# Binding a strand edge and its neighbouring face on a bacterial OB-fold protein

An exposed β-strand edge offers backbone hydrogen bonds to a partner that can align a strand beside it. On this target, a bacterial OB-fold domain-containing protein, such an edge lay next to a hydrophobic patch bordered by charged side chains and a glycine-rich loop. A binder therefore had to pair with the backbone and cover the patch while accommodating its polar rim. All structures and binding effects described here came from computation, and none should be taken as an experimental result.

Target sequence: MAQSVPAQPALYSASGKPPSLNGGRCRKCGYVFFPPQHYGCESCGAPGEELEAVVLPGRGKLHSFATVHLHQGKGIEAPFTVGVILLDDGPAIRSILTTRTGEGLRAGDRMSATMAAQGSDEQGREVMELRFEKSAR

Starting minibinder, 85 residues: MEILDRLIVTLKDDDDDDDEDKYLGVVYEDEDGDYVIEFESEKYKIKITMPVEDPENIEEDVSEALEVVFDIIEDYDRKFSYEFQ

In the starting model, the binder's fourth strand paired with target Phe65, Thr67 and His69. The binder's helix lay across target Phe80, Val82 and Ile96 and reached the charged target residues Arg94 and Glu129. Each design below was made from the working design, the best found up to that point, and compared with it.

## The helix face and the flanking loops

The first design put leucine in place of Tyr76 on the binder's helix and was predicted to leave binding about the same. Tyrosine had rested against target Ile76 and Ile96, whereas leucine met target Phe80 and Ile96. Nearby, binder Ile73 lost target Phe80 and binder Val69 gained target Ala66, suggesting that hydrophobic contact was merely redistributed. The starting sequence remained the working design.

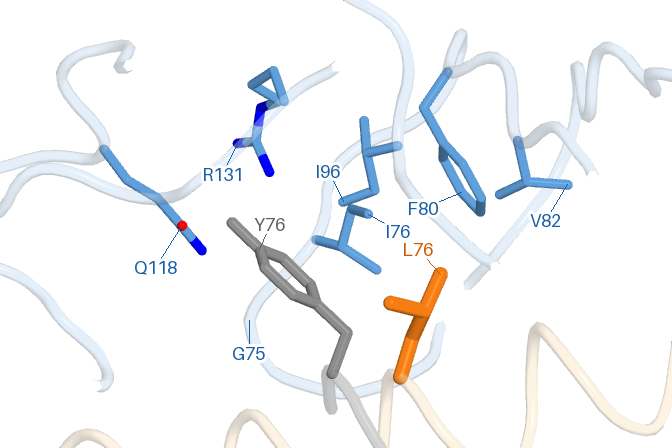
Leucine (orange) in place of binder Tyr76 (gray), with target residues including Ile76, Phe80 and Ile96 in blue. In every panel, a dashed line is a polar contact in that particular model; the discussion ignores those that don't recur across predictions.

Tryptophan in place of Glu31, in a binder loop, made little difference to predicted affinity. Glutamate had formed a salt bridge with target Arg106. The indole lay against the same arginine without pairing its charge, and binder Met1 also reached it. One kind of contact may have compensated for another, and the substitution was not kept.

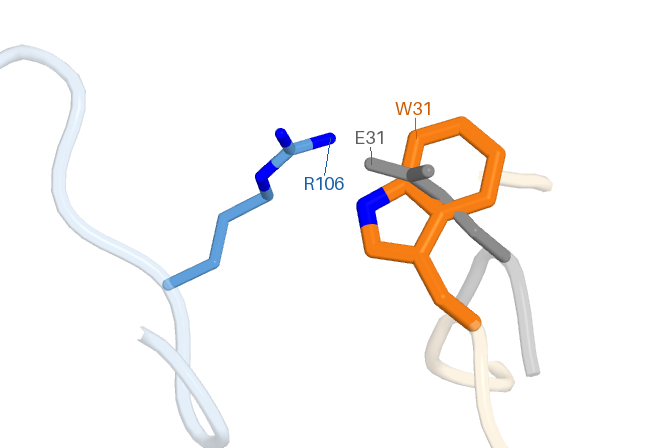
Tryptophan in place of binder Glu31, beside target Arg106.

With leucine in place of Val68 on the binder's helix, affinity was expected to hold steady. Both side chains leaned on target Arg94, and the extra carbon found no new partner. Valine stayed.

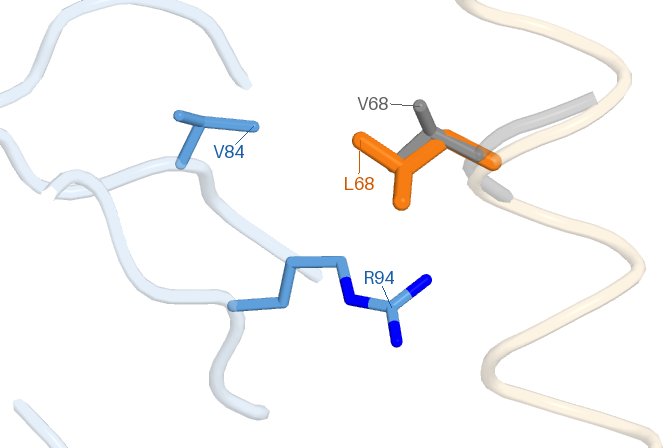
Leucine in place of binder Val68, near target Val84 and Arg94.

Tyrosine in place of Lys43, in the loop before the binder's fourth strand, was predicted to improve binding. Lysine had lacked a lasting partner, while tyrosine settled against target Gln72, plausibly because a flat ring offers a glutamine more surface than a mobile lysine does. The binder also repositioned: its Tyr44 met target His71, and its Asp32 took over from Glu31 in the salt bridge to target Arg106, although contacts with target Leu70 and Val68 were lost. The benefit may have come partly from this rearrangement. This became the working design.

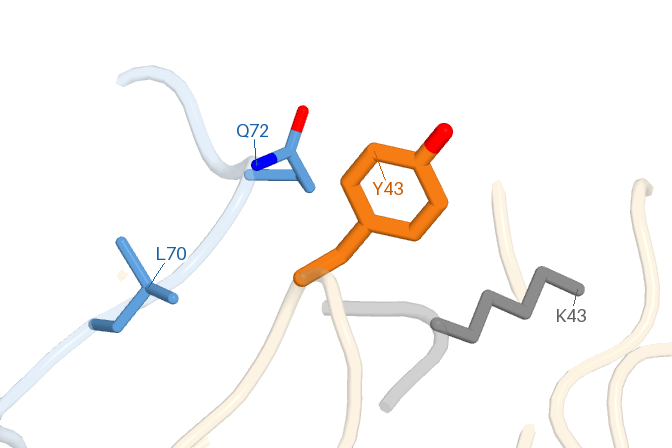
Tyrosine in place of binder Lys43, near target Leu70 and Gln72, with the earlier binder superimposed on the new pose.

A design with proline in place of Asp32 and tryptophan in place of Pro51, both in binder loops, was expected to reduce affinity. Position 32 lost its salt bridge to target Arg106, although binder Asp34 formed one instead. Pro51 had nestled against target His63 and Ala107, whereas tryptophan made only a backbone hydrogen bond to His63. Either substitution could have carried the cost, and both were dropped.

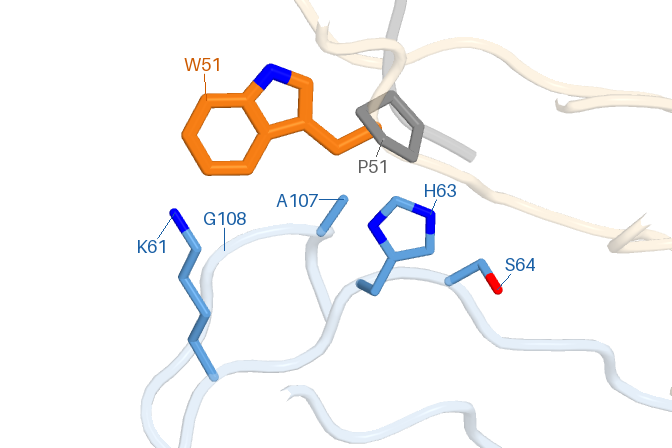
Tryptophan in place of binder Pro51, with target residues including His63, Ser64 and Ala107.

Phenylalanine in place of both binder Tyr43 and binder Val68 left predicted binding essentially unchanged. Phe43 still lay against target Gln72, suggesting that this contact did not need the hydroxyl. Phe68 reached target Val82 and Val84 as well as Arg94, but the helix lost backbone hydrogen bonds to target Lys74 and Gly75. Gains and losses may have cancelled, and neither substitution was retained.

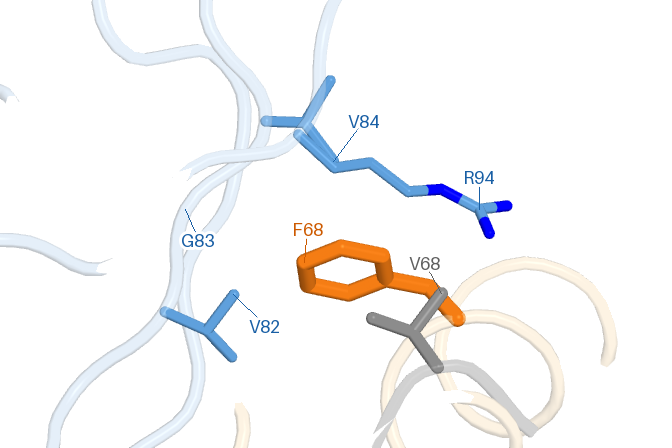
Phenylalanine in place of binder Val68, near target Val82, Val84 and Arg94.

## The paired strand, the helix and the amino terminus

Histidine in place of Thr49 on the binder's strand, together with threonine in place of Ile72 on its helix, was expected to enhance affinity. His49 preserved the backbone hydrogen bond and packing with target Phe65. Ile72 had touched target Phe80, Val82 and Ile96, and of these the smaller threonine kept only Phe80. Meanwhile, binder Asp71 gained a salt bridge to target Arg94, and binder Ile73 regained target Val68. A small polar residue may have suited the arginine's surroundings, but neither substitution was examined alone. Both entered the working design.

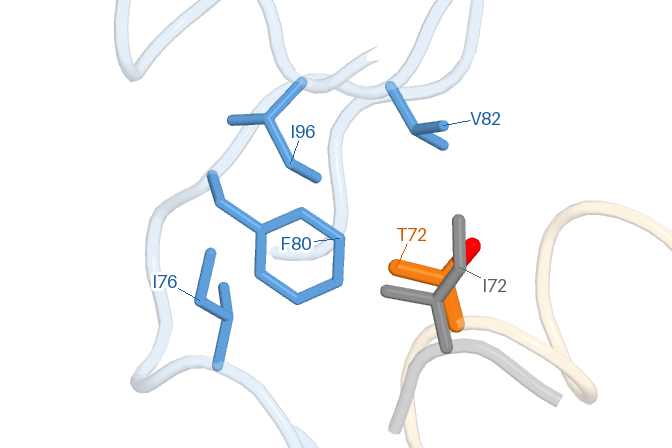
Threonine in place of binder Ile72, among target Ile76, Phe80, Val82 and Ile96.

Arginine in place of Met1, at the binder's amino terminus, was predicted to improve binding and was carried forward. Neither residue held a stable contact with the target. Elsewhere, binder Asp75 gained a salt bridge to target Arg94, binder Lys45 met target Leu70, and binder Val69 replaced Ile73 against target Val68. Backbone hydrogen bonds to target Lys74 and Gly75 were lost. These indirect changes did not clearly explain the result.

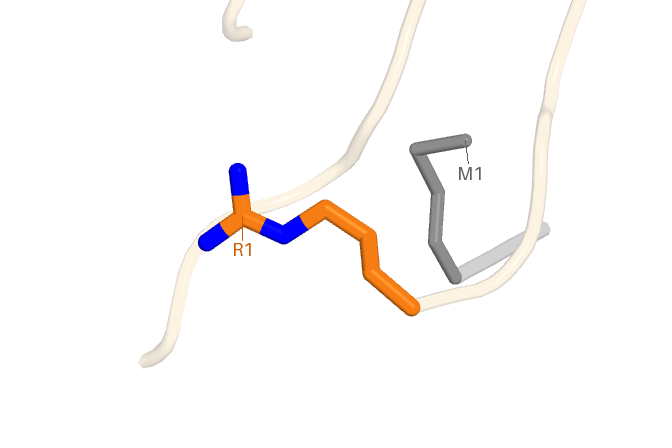
Arginine in place of binder Met1, with no target residue near enough to be shown.

## The strand edge and its adjoining loops

Glycine in place of Lys45, on the binder's fourth strand, was predicted to impair binding severely. Lysine had lain against target His69 and Leu70 and formed backbone hydrogen bonds with both. Glycine kept only the bond to His69, and binder Tyr43 and Tyr44 lost their hold on target Gln72 and His71, respectively. Glycine has no side chain and favors strands poorly, so it probably loosened the whole segment. New polar contacts to target Arg106 and His71 did not make up the loss, and the design was discarded.

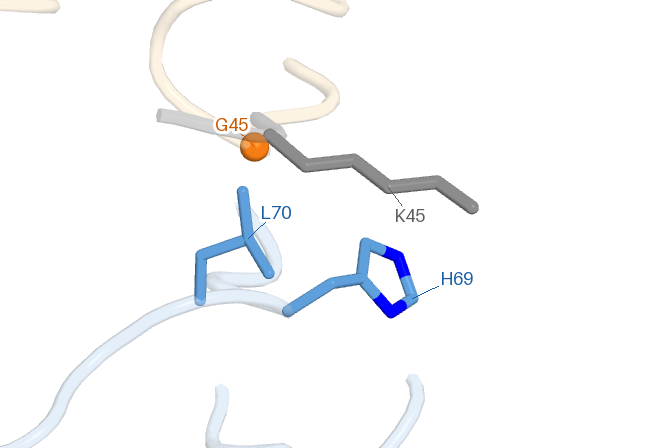
Glycine in place of binder Lys45, opposite target His69 and Leu70.

Combining glycine in place of binder Lys45 with alanine in place of binder Pro51 was expected to reduce affinity sharply. The binder moved, and Ala51 only grazed target His63 and Ala107. Binder Tyr43 again let go of target Gln72, and binder Asp75 lost its salt bridge to target Arg94. Here Gly45 retained backbone bonds to both target His69 and Leu70, which suggested that backbone pairing alone was insufficient. The working design stood.

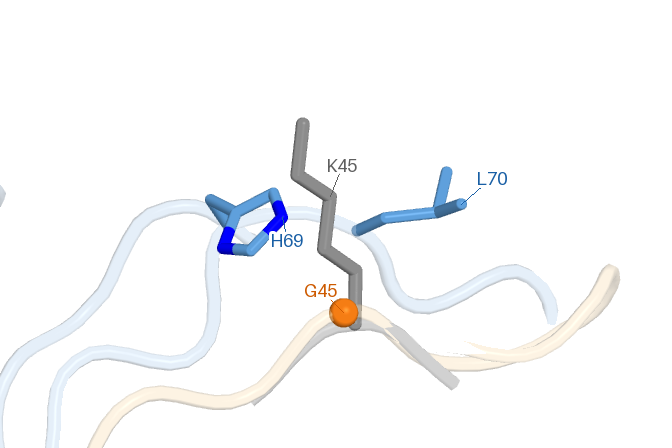
Glycine in place of binder Lys45 in the doubly substituted design, with target His69 and Leu70.

On its own, alanine in place of binder Pro51 had no clear effect on predicted binding. Proline's contact with target His63 disappeared, as did the hydrogen bond from binder Glu53 to that histidine, and alanine just brushed target Ala107. This tolerance pointed to glycine as the main liability in the preceding pair. Proline was retained.

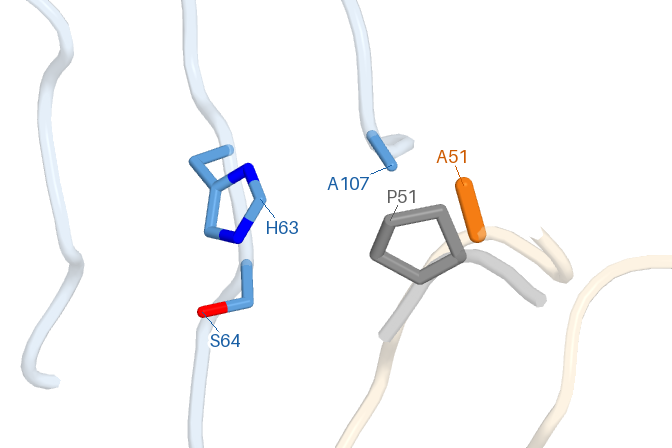
Alanine in place of binder Pro51, near target His63, Ser64 and Ala107.

Arginine in place of Ser41, in a binder loop, was expected to leave affinity much as it was. Both residues made only glancing contact with target Leu70. Binder Tyr43 lost its backbone hydrogen bond to target Gln72, and binder Tyr44 drew away from target His71 and Gln72, so those particular contacts appeared dispensable. The substitution was not adopted.

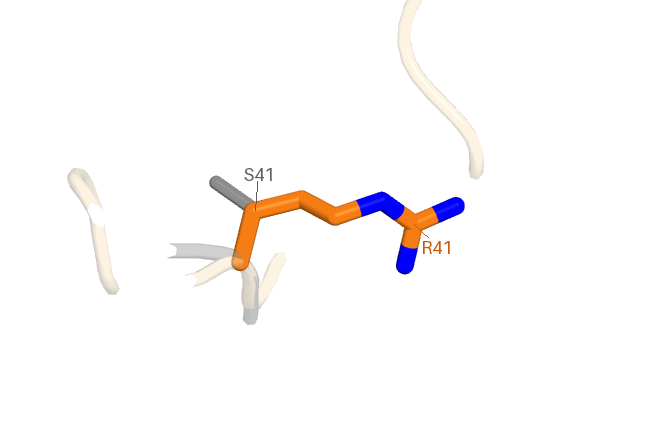
Arginine in place of binder Ser41, with no target residue close enough to appear.

Predicted affinity stayed level with arginine in place of binder Lys45. Arginine preserved the backbone bonds to target His69 and Leu70 and still lay along His69, though no longer against Leu70. Set beside the glycine designs, this suggested that either long, basic side chain could support the strand and cover the histidine. Lysine stayed in the working design.

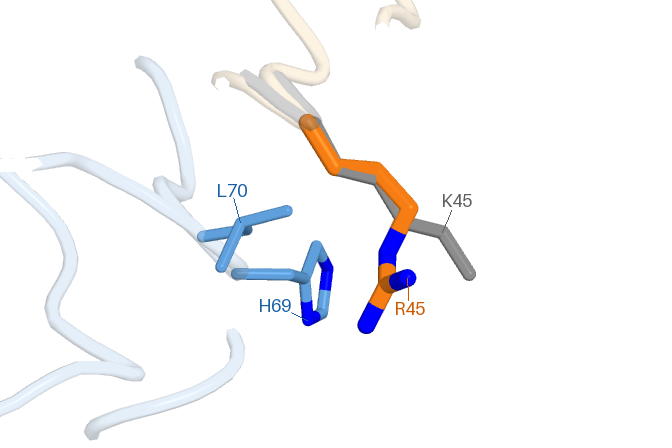
Arginine in place of binder Lys45, opposite target His69 and Leu70.

## The helix and the polar rim

Leucine in place of binder Val68, now in the updated working design, was predicted neither to improve nor to impair binding. Like valine, it touched target Val82 and Arg94, while binder Lys45 slipped off target Leu70. The added bulk again reached nothing new and was not kept.

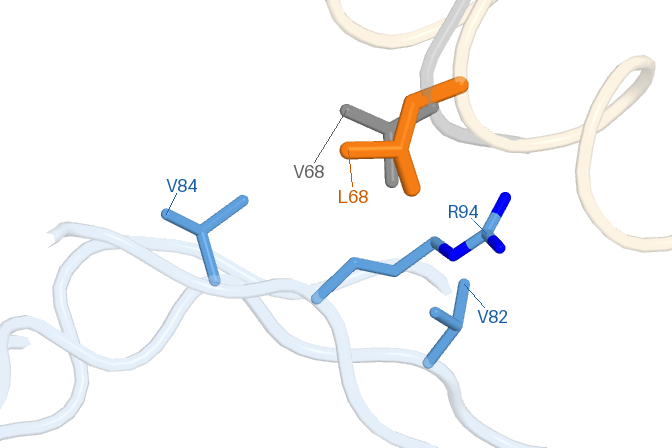
Leucine in place of binder Val68, beside target Val82, Val84 and Arg94.

Farther along the binder's helix, glutamate in place of Phe80 gave about the same expected affinity. The ring had covered target Lys74 and Gly75, which glutamate scarcely reached, and no salt bridge to the lysine appeared. This peripheral aromatic contact seemed to contribute little, and the working design was unchanged.

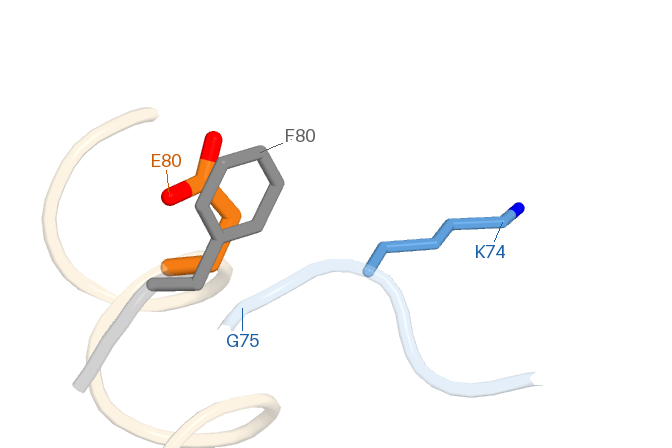
Glutamate in place of binder Phe80, near target Lys74 and Gly75.

Alanine in place of binder Pro51, paired with glutamate in place of binder Val68, was predicted to be roughly neutral for binding. Ala51 again sat loosely, and binder Glu53 lost its hydrogen bond to target His63. Glu68 gave up target Val82 but stayed against target Arg94, adding a hydrogen bond to it that involved the backbone. The nearby positive charge may have made an acid tolerable here. Neither substitution was carried forward.

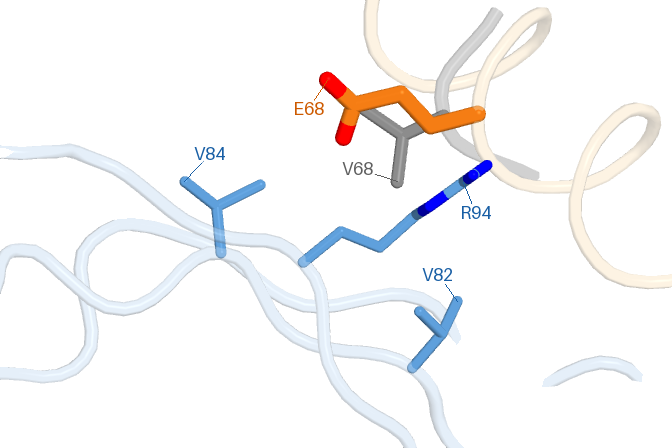
Glutamate in place of binder Val68, with target Val82, Val84 and Arg94.

Arginine in place of Lys79 on the binder's helix brought no appreciable change in expected affinity. Either base formed the salt bridge with target Glu129. Binder Phe80 gained contact with target Gln118 and Val127, while the binder's strand lost packing against target Leu70, His71 and Gln72, perhaps an even exchange. Lysine was kept.

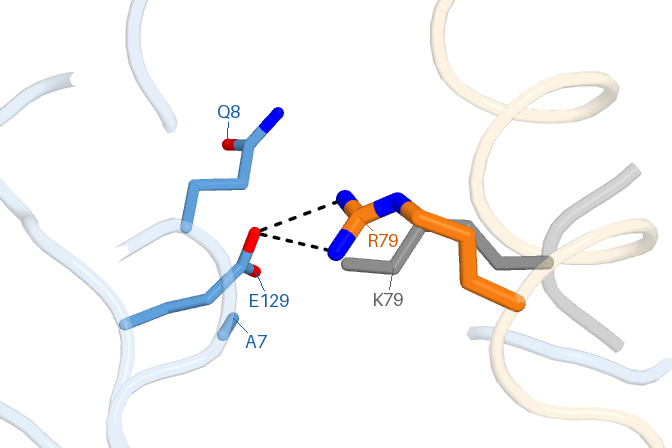
Arginine in place of binder Lys79, near target Ala7, Gln8 and Glu129.

## The whole interface

The best design overall carried arginine in place of Met1, tyrosine in place of Lys43, histidine in place of Thr49 and threonine in place of Ile72. It was predicted to bind far better than the starting design, and its interface was modelled with confidence.

Final sequence: REILDRLIVTLKDDDDDDDEDKYLGVVYEDEDGDYVIEFESEYYKIKIHMPVEDPENIEEDVSEALEVVFDTIEDYDRKFSYEFQ

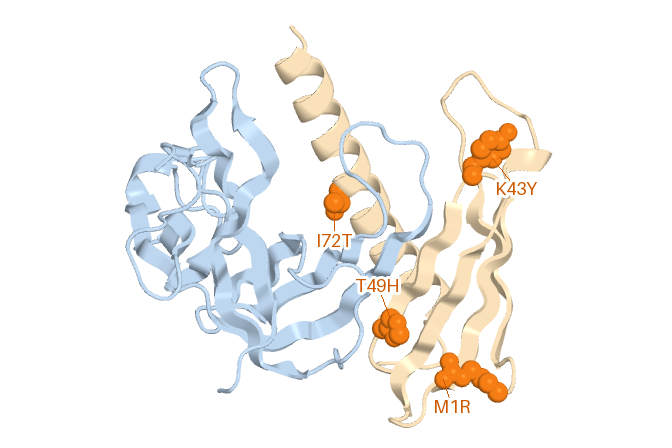
The final complex, with the target in pale blue, the binder in pale orange and the side chains that differ from the start as orange spheres.

Along the target's edge, the predictions favored a strand paired through binder positions 45, 47 and 49 with target Phe65 to Leu70. They favored a long side chain at binder position 45, lysine or arginine, over target His69, and an aromatic ring at binder position 43 against target Gln72. Binder His49 and Thr72 were favored as a pair, and Arg1 for reasons the contacts left unclear.

On the helix, the favored arrangement set binder Val68, Val69, Ile73 and Tyr76 over the hydrophobic patch. At the rim, binder Thr72 and Asp75 gave target Arg94 polar partners, and a base at binder position 79 met target Glu129. Extra bulk at binder position 68 brought no predicted gain, and binder positions 31, 41 and 80 tolerated quite different chemistry. The predictions argued against combining proline at binder position 32 with tryptophan at 51, and most strongly against glycine at position 45 in the pairing strand.